The target was a DUF503 domain-containing protein from Armatimonadota.

Target sequence: MLIGALTVSYRLEGVETLKAKRQVVRGLLDSARNKFRIAAAEVEDLNLIGNVTLGFAAVSNDRRHLASLLQHLKEHLDSRMSYRITELREEVFEV

Starting nanobody sequence: DVQLQASGGGSVQAGGSLRLSCVASQNISTILSMGWYRQVPGSQRERVALINSRGGYYAGSVEGRFTISRDNAKNSIYLQMNNLKPEDSAVYYCRALKNRPYWGQGTQVTVSS

The predicted pose of the binder on its target:
Amino acid sequence: MLIGALTVSYRLEGVETLKAKRQVVRGLLDSARNKFRIAAAEVEDLNLIGNVTLGFAAVSNDRRHLASLLQHLKEHLDSRMSYRITELREEVFEV
Amino acid sequence: DVQLQASGGGSVQAGGSLRLSCVASQNISTILSMGWYRQVPGSQRERVALINSRGGYYAGSVEGRFTISRDNAKNSIYLQMNNLKPEDSAVYYCRALKNRPYWGQGTQVTVSS
Repeated sequence: MLIGALTVSYRLEGVETLKAKRQVVRGLLDSARNKFRIAAAEVEDLNLIGNVTLGFAAVSNDRRHLASLLQHLKEHLDSRMSYRITELREEVFEV
Repeated sequence: DVQLQASGGGSVQAGGSLRLSCVASQNISTILSMGWYRQVPGSQRERVALINSRGGYYAGSVEGRFTISRDNAKNSIYLQMNNLKPEDSAVYYCRALKNRPYWGQGTQVTVSS
């Protein structure tokens, strides 16, 4: 069984409250969950208003399918013009 | 690391056109996305345009006037800027996203009225 993990960090410019940050985070997580059958959560920088770190995970028995899913997920997240990705970390491992 | 060299900036009258070019140090088919940002003194960089495997994406302020394109054979992206306005004056930066963003040196665009 293969697990694909993706960590994405964002800089949030023009967001000045934790309430506004939570709405941005919820929108990003919901958009990804609705388009991709994946697990998603905010995993770091929870107390920083200007930064967001999201984690994603997917399972597959096919390495090519998993790689394609992770590629499309990254493209989807980067196409959100309002938010600037600062870092992507990707890992695929067998369990 | 990805090294990026941007060029094509200059001075033009309002209503004019410019074409920016950005050459990457490695095969751009291995890069998730590339794009153009701009910055005026005293402000943060703003995203202008992005290109990935699905096409081009634009800020609302430039939609319909600017076109981003890529040429994999030349390891290059381009920004065609038409109907330029004084508010488009900025330093323009090329950006490539792989595991993190990589930035080129800026090229100045100046639009006089």

All structures and effects on binding described here were predicted by computation, and none was measured in a laboratory.

We begin with L50I in the nanobody's CDR2, numbering sequentially along the chain, which left predicted binding about the same. Leu50 had rested against the target's Asp78 and Ser79, whereas isoleucine lay against Asp78 and Met81. The binder's Arg47 also gained hydrogen bonds to the target backbone, with no net benefit. The starting design remained the parent, meaning the best design so far.

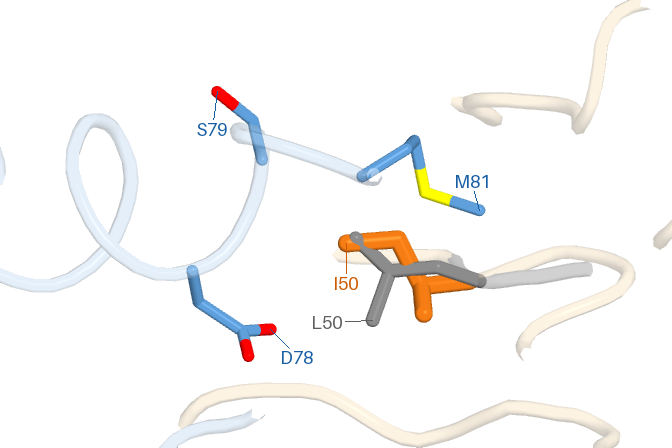
L50I beside target Asp78, Ser79 and Met81, with the old side chain gray, the new one orange and target residues blue. The close-ups each come from a single predicted structure, whose polar contacts are dashed; the text follows the consensus of the predictions, so the two can differ.

L50N, at the same position, was computed to be favorable. Where leucine had only packed, asparagine hydrogen-bonded to the side chain and backbone of the target's helical Asp78. The binder's Asn52 and Leu32 also engaged that aspartate, while Arg47 lost its salt bridge to it. An amide plausibly suited a carboxylate neighbor better than either hydrocarbon side chain did. This variant became the parent.

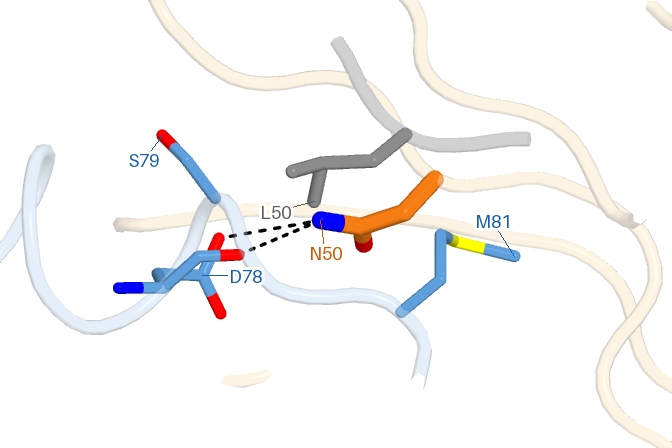
L50N beside target Asp78, Ser79 and Met81.

Y58E, farther along CDR2, gave a predicted loss. Tyrosine and glutamate alike only grazed the target's Met81. Elsewhere, the binder's Leu32 slipped off target Asp78 and its Arg47 regained the salt bridge there. These mixed shifts offered no clear explanation, and Tyr58 stayed.

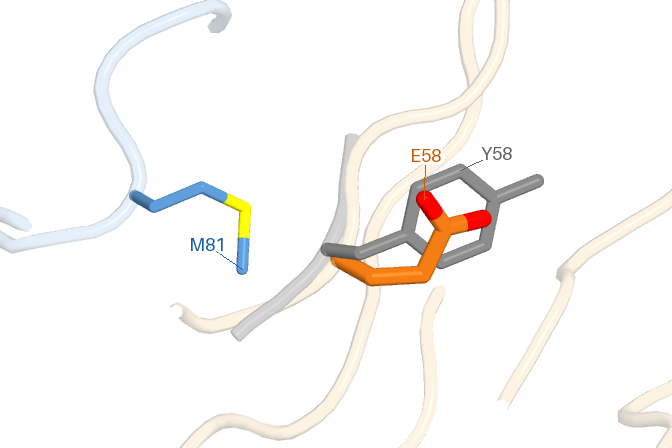
Y58E near target Met81.

K98L in CDR3 made a poorer predicted binder. Neither side chain did more than brush the target's Leu88, and the same exchange of contacts occurred around Asp78 as with Y58E. Placing a hydrophobic residue near a target leucine thus created no real packing, although the cause of the loss was unclear.

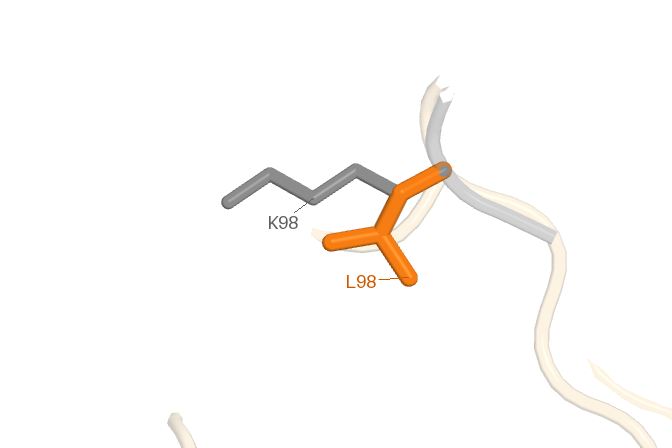
K98L, with no target residue close enough to be drawn.

Y57F/R95T, pairing changes in CDR2 and CDR3, brought a predicted gain and became the parent. Phe57 kept the ring's packing against the target's Ser79 and Met81, giving up tyrosine's hydrogen bond to Ser79. Arg95 had hydrogen-bonded to the backbone of target Ile85, whereas Thr95 made no lasting contact. The design therefore improved while losing hydrogen bonds. The contacts did not explain why, and this variant alone could not divide the credit.

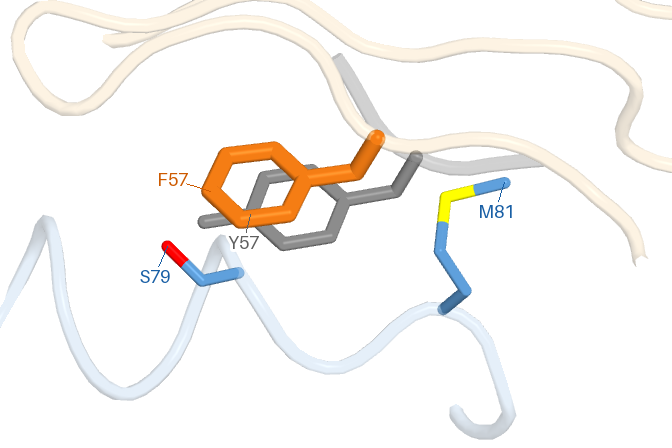
Y57F beside target Ser79 and Met81.

N52K/N99Y was computed to be strongly unfavorable. In the parent, Asn52 in CDR2 hydrogen-bonded to the target's Asp78, Ser79 and Glu75 backbone, and Asn99 in CDR3 paired backbone to backbone with the target's strand residue Leu88. The variant could not be placed reliably on the target, so its contacts were unknown. Either larger side chain may have been hard to accommodate, even though lysine's charge complemented the nearby acids.

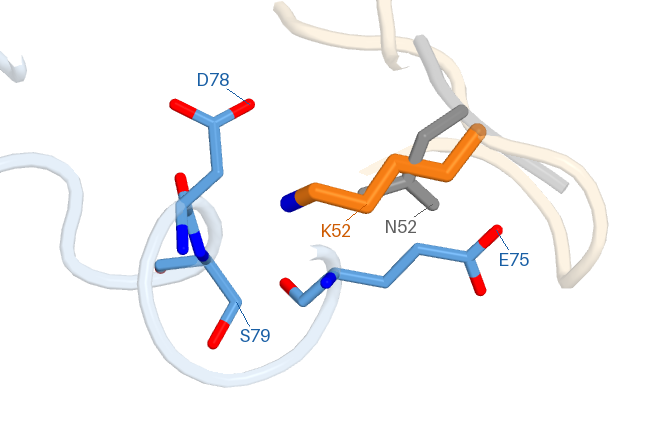
N52K with target Glu75, Asp78 and Ser79.

T95R, which put the CDR3 arginine back while keeping Phe57, was expected to be a weaker binder. Its hydrogen bond to the backbone of target Ile85 returned, yet threonine, with no steady contact, was preferred. This isolated position 95 and showed that Thr95 helped the parent. Perhaps confining a long, charged side chain cost more than its hydrogen bond repaid.

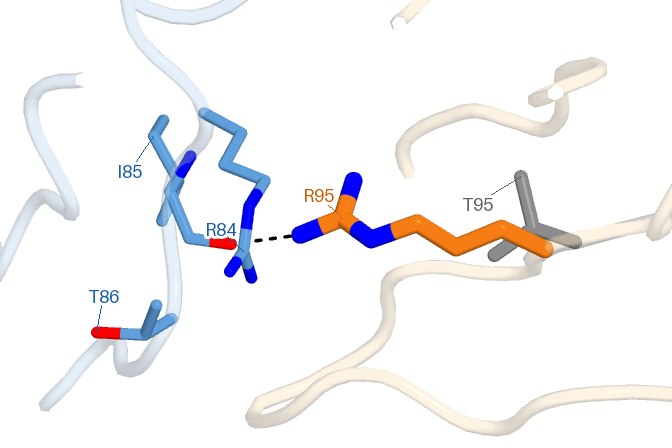
T95R beside target Arg84, Ile85 and Thr86.

R54Y/F57N, both in CDR2, produced a predicted loss. Arg54 had lain against the target's Glu75 and His76, close to the like charge of Lys35. Tyrosine removed that repulsion, touched Glu75 and hydrogen-bonded to target His72. Asn57 still met target Ser79 and Met81, but without an aromatic face, and the binder's Leu32 and Asn52 both let go of Asp78. Those losses may have outweighed the relief in charge, though neither change could be blamed individually.

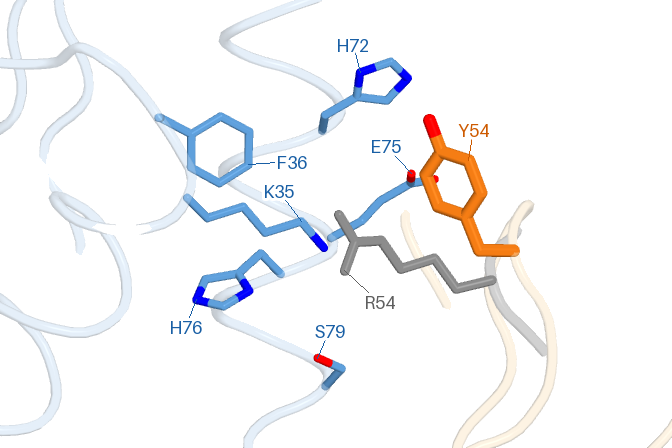
R54Y among target Lys35, His72, Glu75 and His76.

N50F/F57A was computed to be unfavorable. Phe50 took over the packing against target Ser79 and Met81 that the small Ala57 could no longer supply. However, Asn50's hydrogen bonds to target Asp78 vanished, as did those from the binder's Asn52 to Asp78 and Ser79. Relocating the ring apparently preserved the hydrophobic contact at the expense of the polar network.

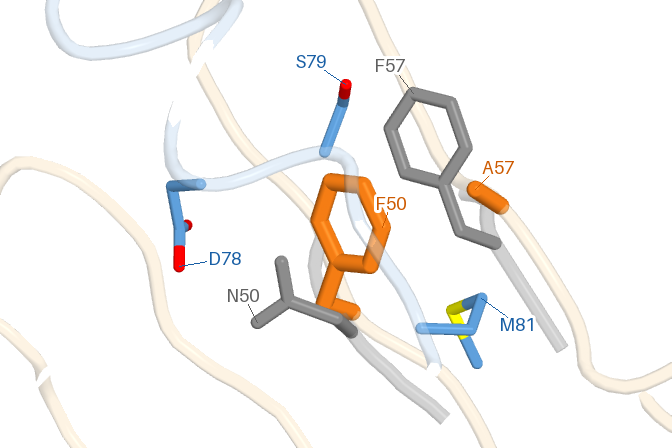
N50F/F57A beside target Asp78, Ser79 and Met81.

L32E/N50S gave a large predicted loss. Leu32 in CDR1 had sat against Lys74, Glu75 and Asp78 on the target helix, with the binder's Asn50 bonded to that same aspartate. No dependable binding arrangement emerged for the variant. A new carboxylate beside these acidic residues could have been repelled, and serine may have been too short to replace asparagine, but the two effects were not separated.

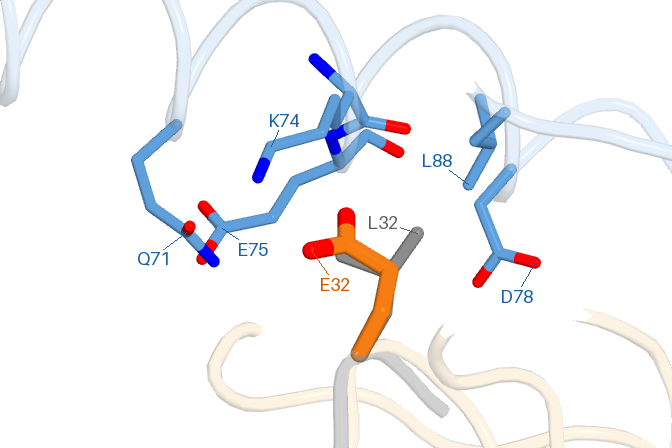
L32E laid onto the parent's pose, near target Lys74, Glu75 and Asp78.

L32P/S33A, changing neighbors in CDR1, made a much poorer predicted binder. Pro32 touched the target's Gln71 in place of Lys74, Glu75 and Asp78. Ala33 still reached Asp78 but lacked the hydroxyl through which serine had hydrogen-bonded to it. The binder's Asn52 also lost its bonds to Asp78 and Ser79. The weakened network was a likely cause, and proline may also have distorted the loop.

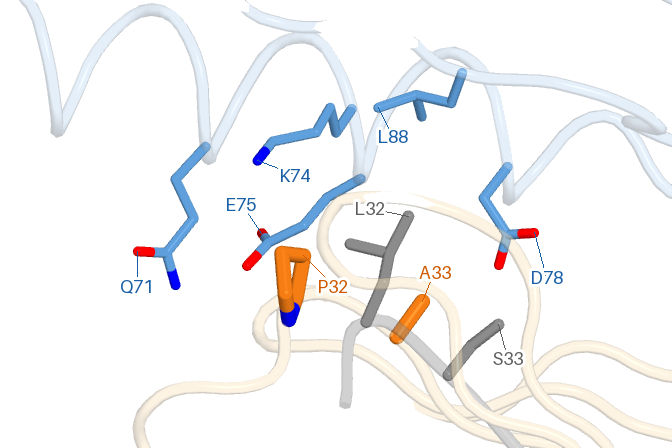
L32P/S33A with target Gln71, Lys74, Glu75 and Asp78.

L32F was expected to be a weaker binder than the parent. Phenylalanine retained leucine's contacts with target Lys74, Glu75 and Asp78 and extended to Leu88. Meanwhile, the binder's Asn50 lost its bond to the Asp78 backbone, and Asn52 its bond to Ser79. The bulkier ring may have nudged CDR2 out of position, so that extra packing came at a price. The parent kept leucine.

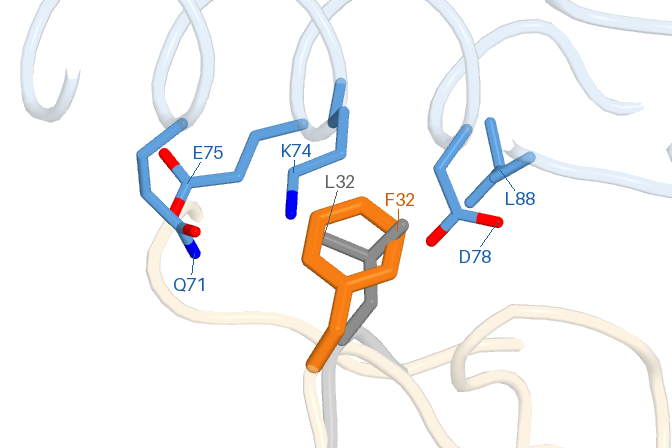
L32F beside target Lys74, Glu75, Asp78 and Leu88.

Y58M in CDR2 was computed to be unfavorable. Tyrosine's glancing contact with target Met81 disappeared, and methionine found no stable partner. Since glutamate had also fared worse here, Tyr58 may have supported the nanobody's own loop structure, something its target contacts could not reveal.

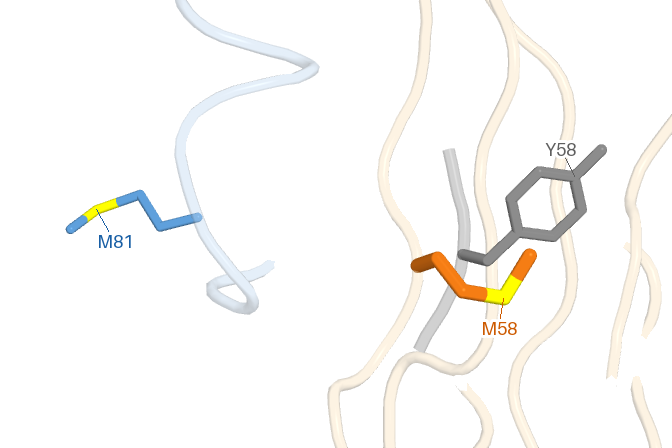
Y58M near target Met81.

L97I in CDR3 led to a predicted loss. Leucine had spanned the target's Ile85 and Leu88, while isoleucine reached only Ile85. The two side chains are equal in size but branch at different points, which suggested that shape mattered on this hydrophobic patch.

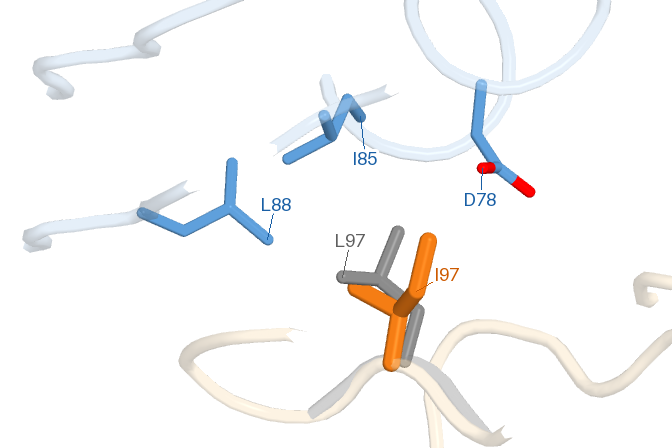
L97I with target Asp78, Ile85 and Leu88.

P101A, also in CDR3, was computed to be roughly neutral. Alanine kept proline's packing against target Thr86 and, having the backbone NH that proline lacks, added a main-chain hydrogen bond to that strand residue. The binder's Arg100 and Trp103 also came against target Glu87 and Arg84, respectively. Losing proline's rigidity may have offset these additions, and the change was not carried forward.

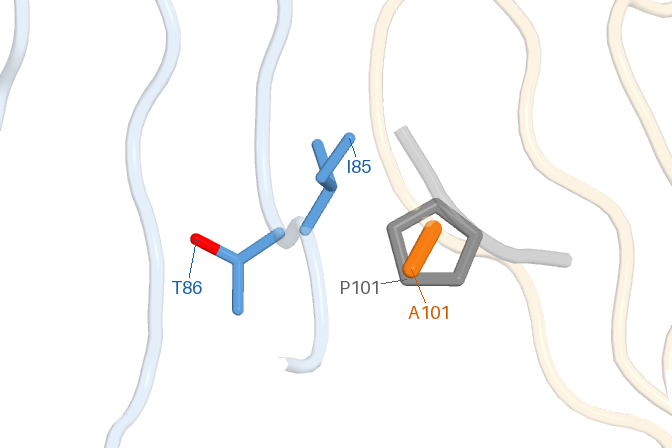
P101A beside target Ile85 and Thr86.

R54N/L97N was expected to be a far weaker binder. Asn54 escaped the charge of target Lys35 but only skimmed the helix where arginine had packed. Asn97 hydrogen-bonded to target Asp78 and abandoned Ile85 and Leu88. Given the result with isoleucine, losing that hydrophobic contact was a plausible cause, although position 54 may have contributed. An additional partner for Asp78 did not compensate.

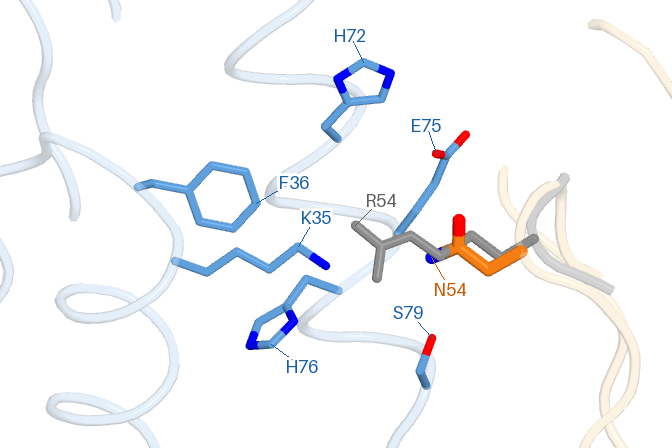
R54N among target Lys35, Glu75, His76 and Ser79.

N52L/R54H in CDR2 brought neither a predicted gain nor a loss. Leu52 replaced asparagine's hydrogen bonds with packing against target Glu75 and Ser79. His54 scarcely reached Glu75 but removed the like-charge pairing with target Lys35. Gains and losses may have balanced, and Asn52 was evidently replaceable in this combination. The parent stayed as it was.

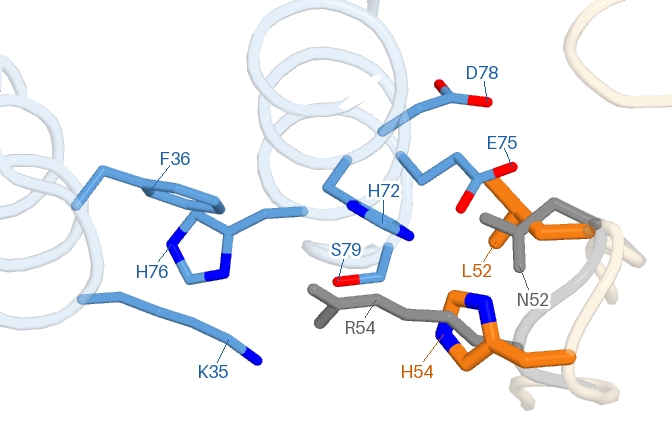
N52L/R54H with target Lys35, Glu75, Asp78 and Ser79.

L32F/P101E, in CDR1 and CDR3, made a better predicted binder and became the parent. Phe32 again added target Leu88 to its helix contacts, with the same CDR2 hydrogen bonds lost as before. Glu101 kept proline's packing on target Thr86, hydrogen-bonded to its backbone, and formed a salt bridge with target Arg84. Because L32F alone had been unfavorable on the same parent, P101E made the difference. Alanine had supplied the backbone bond without benefit, so the salt bridge was the likeliest reason. Whether Glu101 would have done as well with Leu32 was not tested.

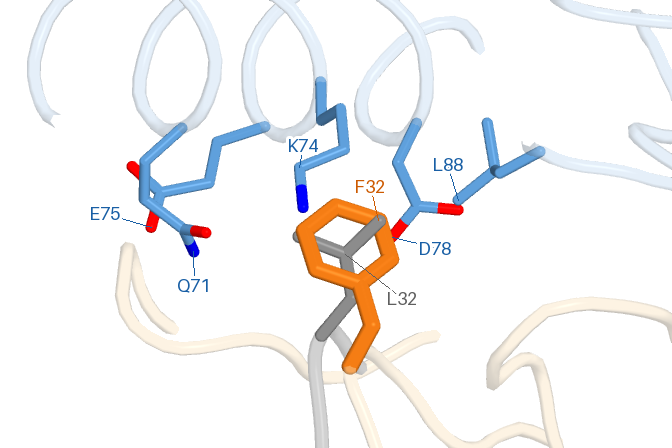
L32F with target Gln71, Lys74, Glu75, Asp78 and Leu88.

That variant was the best overall. It carried L32F/L50N/Y57F/R95T/P101E and was expected to be a much stronger binder than the starting nanobody, with a confidently predicted interface.

Final nanobody sequence: DVQLQASGGGSVQAGGSLRLSCVASQNISTIFSMGWYRQVPGSQRERVANINSRGGFYAGSVEGRFTISRDNAKNSIYLQMNNLKPEDSAVYYCTALKNREYWGQGTQVTVSS

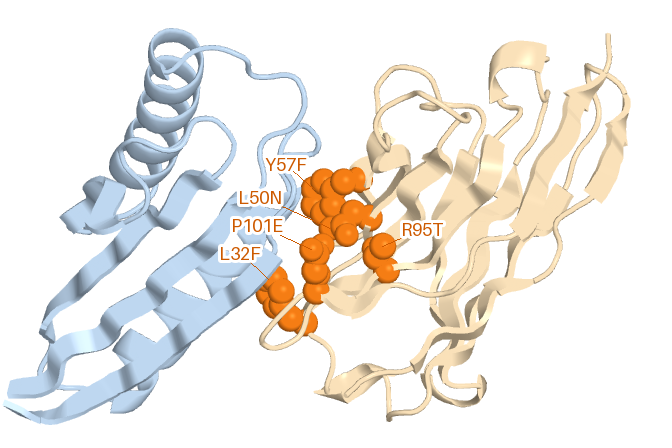
The final complex, with the target pale blue, the binder pale orange and the side chains that differ from the start as orange spheres.

So what did this target want from a binder? Around its Asp78, the predictions favored compact hydrogen-bond donors, supplied by the binder's Ser33, Asn50 and Asn52. The evidence was clearest for Asn50, while position 52 tolerated leucine alongside His54. The framework's Arg47 completed this region in the final design, with a salt bridge to Asp78 and hydrogen bonds to the nearby target backbone.

Beside that polar center, the predictions favored hydrophobic side chains: leucine at binder position 32 against the helix, or phenylalanine when accompanied by Glu101; an aromatic ring at 57 over target Ser79 and Met81; and leucine at 97 across target Ile85 and Leu88. Along the target strand, they favored backbone pairing from binder positions 99 and 101, with an acidic side chain at 101 facing target Arg84. They also preferred threonine to arginine at 95, and retaining Tyr58 and Lys98, although these binder residues made little or no target contact.

The changes to avoid, according to the predictions, were those in the largest losses, each seen only as part of a pair. They included an acid or proline at 32 together with a change to one of Asp78's hydrogen-bond partners, a polar residue at 97 with a shorter side chain at 54, and lysine at 52 with tyrosine at 99.